# Fitting a minibinder to a nucleotidyltransferase

An oily protein surface with charges along its edges poses a twofold chemical problem. A binder must shield the nonpolar side chains from water, yet leave every charge with either solvent or a partner. Here that surface lay on the helices of a nucleotidyltransferase from Candidatus Shapirobacteria.

The target sequence: MGILNLGIDSQAVSRLEEVLQISPTSIIKDSAIQRFEFCMDLTWKILKTILEQEHGIIVKSPKETFKMAYQNKLINYDQKWIDFVDLRNNTVHTYNEELANQTFSQLPGFLILVKKLINSLNKQK

The starting binder, with 63 residues and three helices: MSLPEEYRESDKKLAEGMEKLEEVMKKNGPRSPEAIEAFINVLREALKPLGVTDEEFDEIMKQ

All structures and outcomes below were computed, and none was confirmed by experiment. Each candidate was built on the best design so far, the incumbent, and compared with it.

## 1. Arg31His, Ile36Val and Ala46Asn

This candidate was predicted to be a far weaker binder than the incumbent. In the loop after helix 1, the binder's Arg31 had formed a salt bridge with target Glu54. On helix 2, Ile36 had grazed target Ile118, and Ala46 had made a backbone hydrogen bond to target Arg35. No reliable pose emerged, leaving the cause unclear.

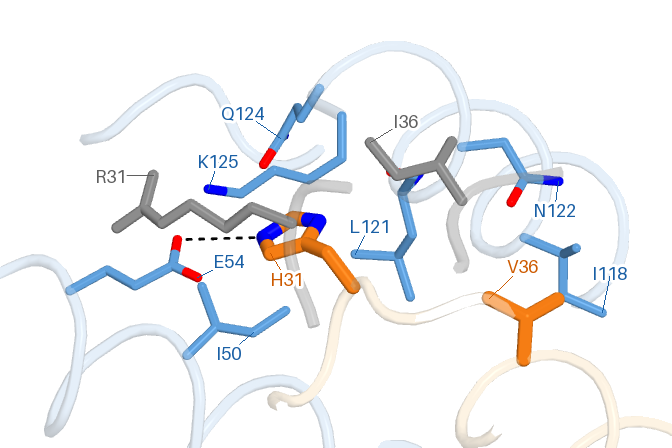
Arg31His and Ile36Val near target Ile50, Glu54 and Ile118, with old side chains gray, new ones orange and target residues blue. Dashes in these pictures mark polar contacts in a single prediction; some don't hold up in repeat predictions, and the text doesn't count them.

## 2. Ser10Gly, Leu21Phe and Met25Ile

These helix 1 edits seemed to disfavor complex formation in the prediction. Gly10 lost serine's hydrogen bond to target Arg35, and Ile25 lost methionine's contact with target Lys45. Phe21 kept target Ile46 and added Leu42, but any benefit was apparently outweighed.

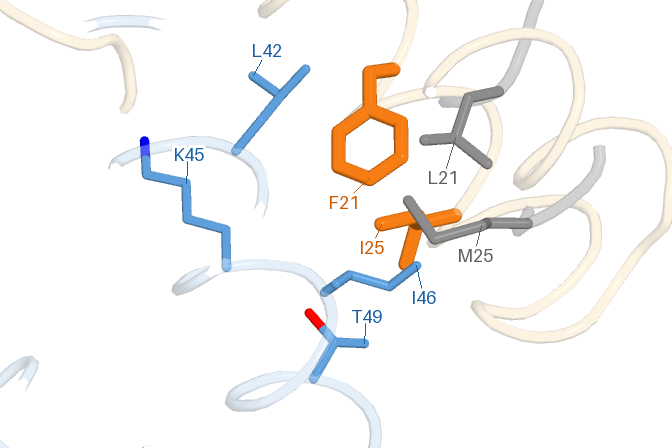
Met25Ile and Leu21Phe beside target Leu42, Lys45, Ile46 and Thr49.

## 3. Leu21Met and Phe39Gln

Following these edits, the complex showed severely impaired predicted binding. The binder's Leu21 had touched target Ile46, while Phe39, on helix 2, had nestled among target Leu42, Thr43, Ile46, Val114 and Ile118. Burying a polar amide there was plausibly costly, though the variant could not be placed with confidence and neither edit was tested alone.

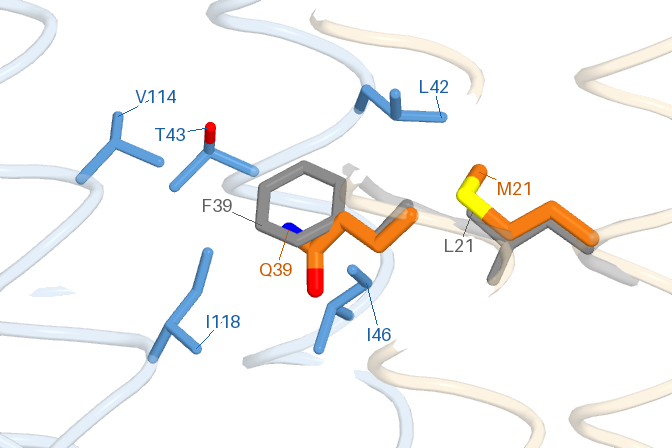
Phe39Gln and Leu21Met laid onto the earlier pose, with target Leu42, Thr43, Ile46, Val114 and Ile118.

## 4. Arg31Leu

Swapped into the incumbent, Arg31Leu boosted predicted binding and was carried forward. Leucine gave up the salt bridge to target Glu54 and a hydrogen bond to the backbone of target Leu121, and instead packed against Ile50, Glu54, Leu121 and Gln124. The binder's Ile36 also gained contact with Leu121. Exposed salt bridges compete with water, so covering nonpolar surface was probably worth more.

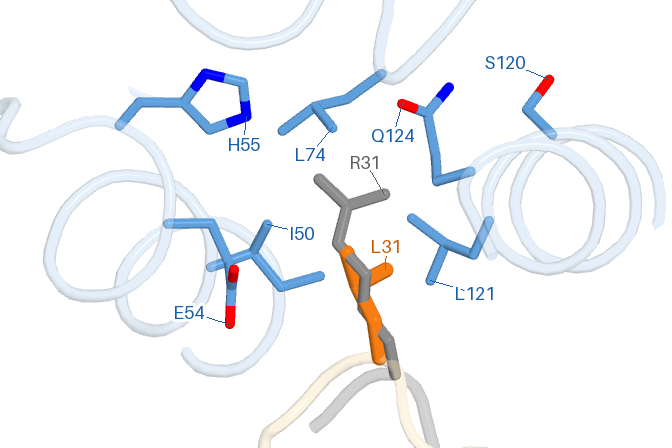
Arg31Leu among target Ile50, Glu54, Leu121 and Gln124.

## 5. Tyr7Phe and Pro33Arg

With these edits in place, the binder appeared to match the incumbent in predicted binding, and neither was kept. On helix 1, Phe7 rested on target Ser31 as tyrosine had, adding a backbone hydrogen bond to target Arg35. At the start of helix 2, arginine, like proline, only brushed target Lys125.

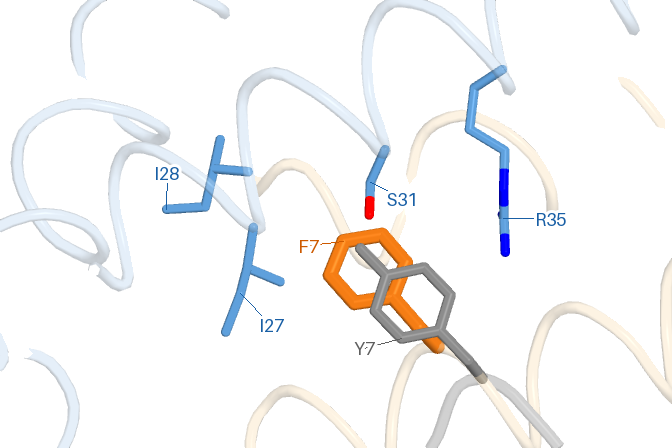
Tyr7Phe near target Ile27, Ile28, Ser31 and Arg35.

## 6. Ser32Gln and Gln63His

This variant was a weaker binder in the prediction. In the loop, Gln32 lost serine's faint contact with target Lys125. At the binder's C-terminus, His63 left target Lys115 and hydrogen-bonded to target Asn5, perhaps a poor exchange. The binder's Leu47 also slipped off target Cys39.

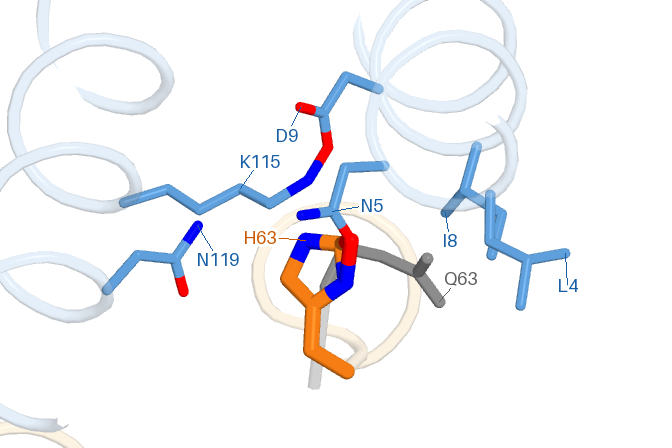
Gln63His with target Asn5 and Lys115.

## 7. Ser32Gln, Leu50Trp and Val52Gly

Together, these edits were predicted to strongly disfavor complex formation. At the end of helix 2, Trp50 kept leucine's contacts with target Ala32 and Arg35 but traded Ser31 for Phe36 and Leu107. The loop residues Gln32 and Gly52 made no lasting contact. Farther away, the binder's Leu31 and Ile36 both lost target Leu121, so the bulky indole may have disturbed the overall fit.

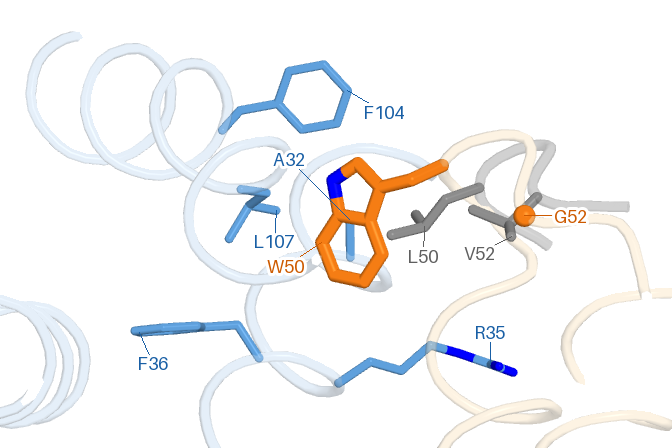
Leu50Trp and Val52Gly near target Ala32, Arg35, Phe36 and Leu107, with the old binder laid onto the new pose.

## 8. Pro30Ile, Ile40Ala and Leu50Tyr

After these edits, modelled binding was greatly impaired. The binder's loop residue Pro30 had covered target Thr49 and Ile50, and Ile40, on helix 2, had covered target Ile118. With no dependable pose, the loss could not be assigned, although an aromatic ring at binder position 50 had again accompanied a steep fall.

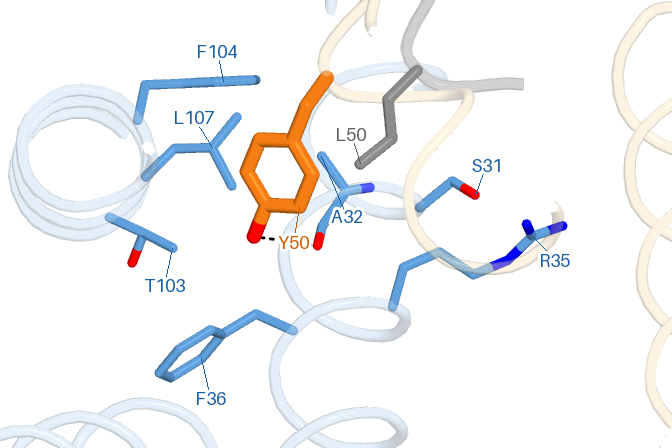
Leu50Tyr near target Ser31, Ala32, Arg35 and Phe36.

## 9. Ile36Val and Leu47Asp

Introduced into helix 2, this pair sharply impaired predicted binding. The binder's Leu47 had lain against target Cys39 and Leu111, a poor setting for a carboxylate. The pose shifted: Asp47 paired with target Gln11 and Arg15, while Val36 sat on target Ile3 and Leu4, where isoleucine had touched Leu121, Asn122 and Lys125. The cost of burying a charge may have driven the move.

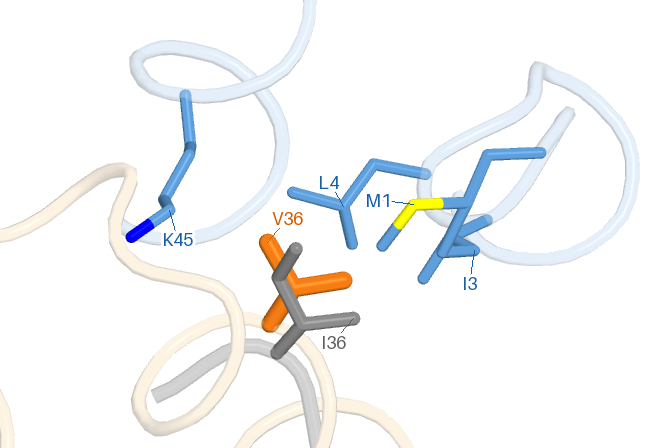
Ile36Val near target Ile3 and Leu4, with the old binder laid onto the new pose.

## 10. Pro49Gly, Glu56Tyr and Gln63Thr

Carrying these edits, the binder was predicted to roughly match the incumbent, which stayed. On helix 3, Tyr56 reached target Leu111, where glutamate had made no stable contact, and the terminal Thr63 hydrogen-bonded to target Lys115. Gly49, like proline, only skimmed the target. Losses elsewhere, including binder Phe39 against target Thr43, may have offset the gains.

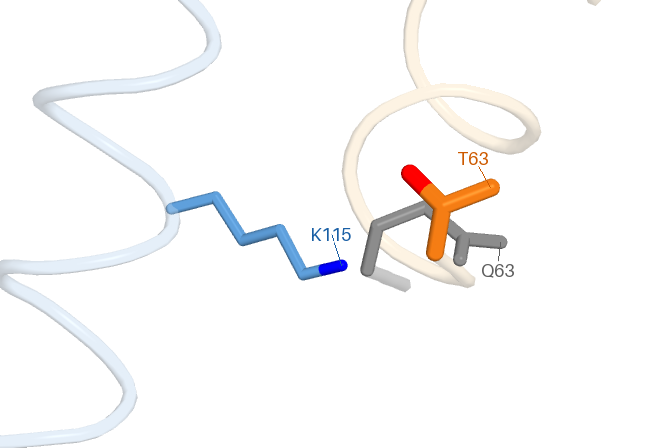
Gln63Thr beside target Lys115, with the old binder laid onto the new pose.

## 11. Val24Ala and Val52Phe

This candidate was a stronger predicted binder and became the incumbent. Neither valine had consistently touched the target, nor did Ala24 on helix 1. Phe52, however, reached from the loop after helix 2 onto target Leu107, Pro108 and Leu111. That added nonpolar cover was the likeliest explanation, though the edits were not separated.

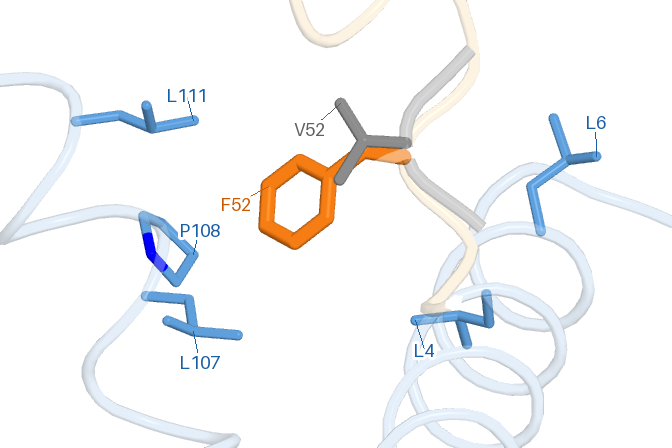
Val52Phe against target Leu107, Pro108 and Leu111.

## 12. Leu14Met

Leu14Met seemed to leave predicted complex formation unaffected and was not retained. On helix 1, methionine lay against target Phe38 just as leucine had, suggesting that either flexible nonpolar side chain could serve.

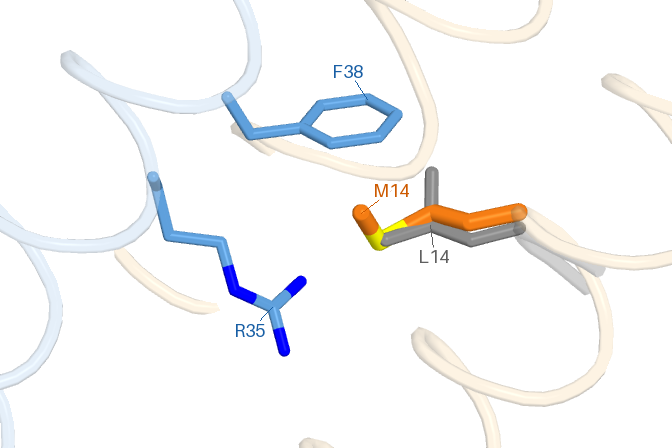
Leu14Met beside target Arg35 and Phe38.

## 13. Glu45Asn, Phe52Ile and Met61Phe

Following these edits, the complex showed impaired predicted binding. On helix 2, Asn45 lost the backbone hydrogen bond to target Arg35. Ile52 merely grazed target Leu111, giving up most of the ring's coverage. On helix 3, Phe61 spread from target Lys115 onto Leu111, Val114 and Ile118, apparently without compensating.

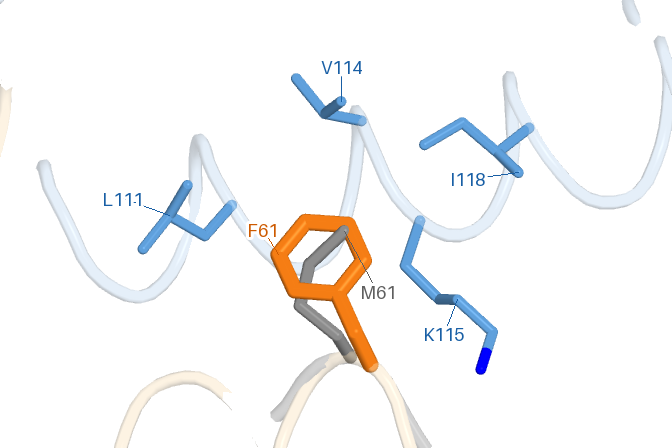
Met61Phe among target Leu111, Val114, Lys115 and Ile118.

## 14. Phe39Tyr

Placed in the incumbent, Phe39Tyr did not appreciably alter predicted binding and was set aside. The ring stayed among target Leu42, Ile46, Val114 and Ile118, and tyrosine hydrogen-bonded to target Thr43. That bond may only have repaid the cost of stripping water from the hydroxyl.

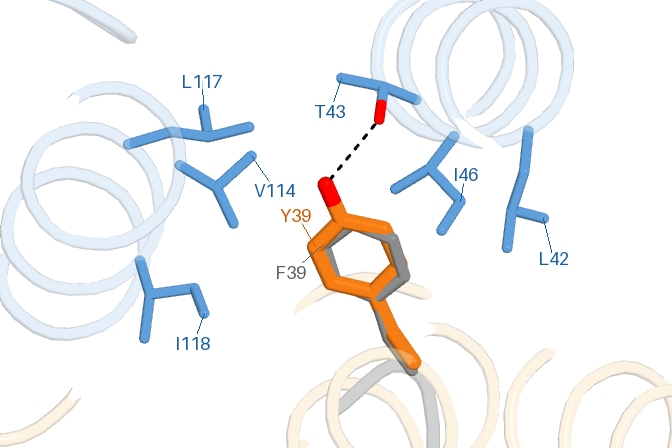
Phe39Tyr with target Leu42, Thr43, Ile46, Val114 and Ile118.

## 15. Leu14Glu, Leu31Val and Pro33Asp

With these edits, the binder appeared to underperform the incumbent in the prediction. Glu14 and Asp33 formed salt bridges with target Arg35 and Lys125, respectively. But Glu14 also put a charge against target Phe38, and the shorter Val31 kept target Ile50 and Leu121 while losing Glu54, Gln124 and Lys125. The ion pairs seemingly could not make up the difference.

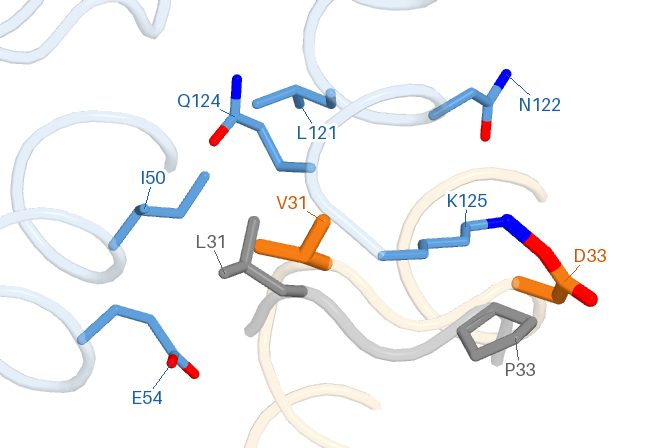
Leu31Val and Pro33Asp near target Ile50, Glu54, Leu121 and Lys125.

## 16. Tyr7Glu, Ser10Ile and Ile60Phe

This variant was predicted to be a much weaker binder. On helix 1, Glu7 lost tyrosine's hold on target Ser31 and Arg35, and Ile10 could not replace serine's hydrogen bond to Arg35. On helix 3, Phe60 extended beyond target Leu111 and Ile112 to Ala12, Leu16 and Lys115, but the binder's Phe52 lost target Leu107 and Pro108, possibly through crowding.

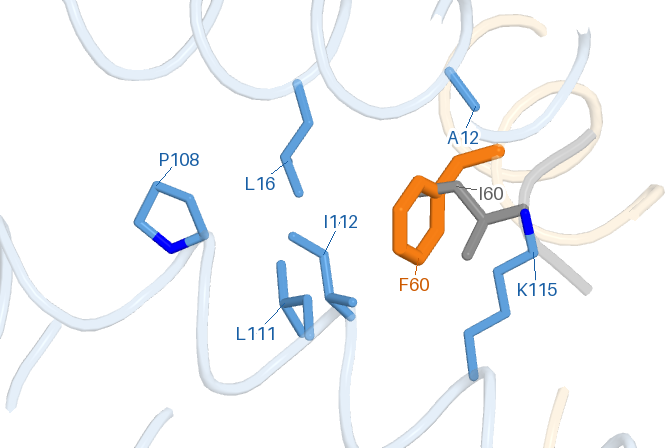
Ile60Phe near target Ala12, Leu16, Leu111, Ile112 and Lys115.

## 17. Leu14Met, Phe39Tyr and Glu59Lys

Relative to the incumbent, this combination was predicted to favor complex formation, and it was kept. Met14 still touched target Phe38, and Tyr39 again hydrogen-bonded to target Thr43, but each had been neutral alone. On helix 3, neither Glu59 nor Lys59 held a target contact. The binder's Ile36 gained packing on target Ile118, yet the contacts did not reveal whether the charge reversal or the combination was responsible.

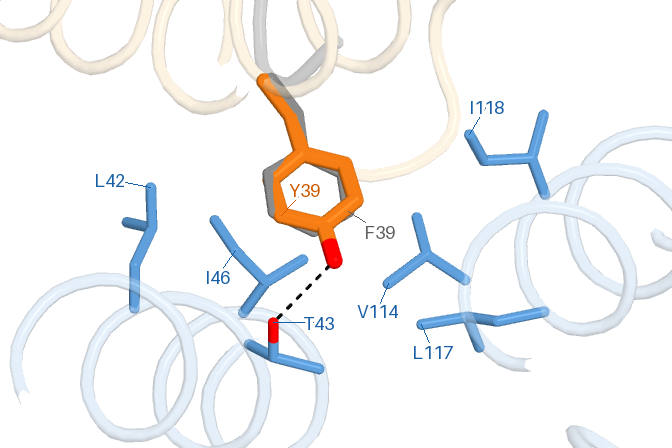
Phe39Tyr with target Leu42, Thr43, Ile46, Val114 and Ile118, the old binder laid onto the new pose.

## What this target wants

Candidate 17 was the best design overall, with a confidently modelled interface and far better predicted binding than the start. It carried Leu14Met, Val24Ala, Arg31Leu, Phe39Tyr, Val52Phe and Glu59Lys.

Its sequence: MSLPEEYRESDKKMAEGMEKLEEAMKKNGPLSPEAIEAYINVLREALKPLGFTDEEFDKIMKQ

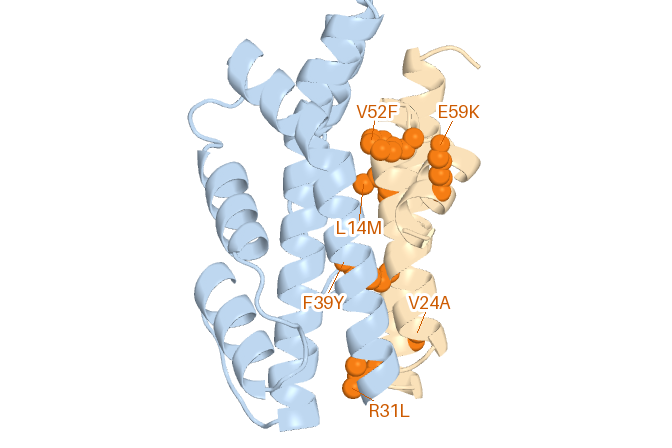
The final complex, with the target pale blue, the binder pale orange and side chains that differ from the start as orange spheres.

The predictions favored a nonpolar center: phenylalanine or tyrosine at binder position 39, between target Leu42, Ile46, Val114 and Ile118; leucine or methionine at 14, against target Phe38; and leucine at 47, against target Cys39 and Leu111. They favored extending that cover from the loops, with the binder's Leu31 on target Ile50 and Leu121 and its Phe52 on target Leu107, Pro108 and Leu111. At the polar edge, the best design kept an aromatic ring at 7, with Ser10 and Asp11 bonded to target Arg35.

The changes to avoid were inferred from grouped edits and so are less certain: glutamine at binder position 39, acids at 7, 14 or 47, β-branched replacements at 31 or 52, large rings at 50 or 60, and removal of the hydroxyl at 10. Overall, the predictions favored well-fitted nonpolar cover over extra salt bridges or sheer bulk.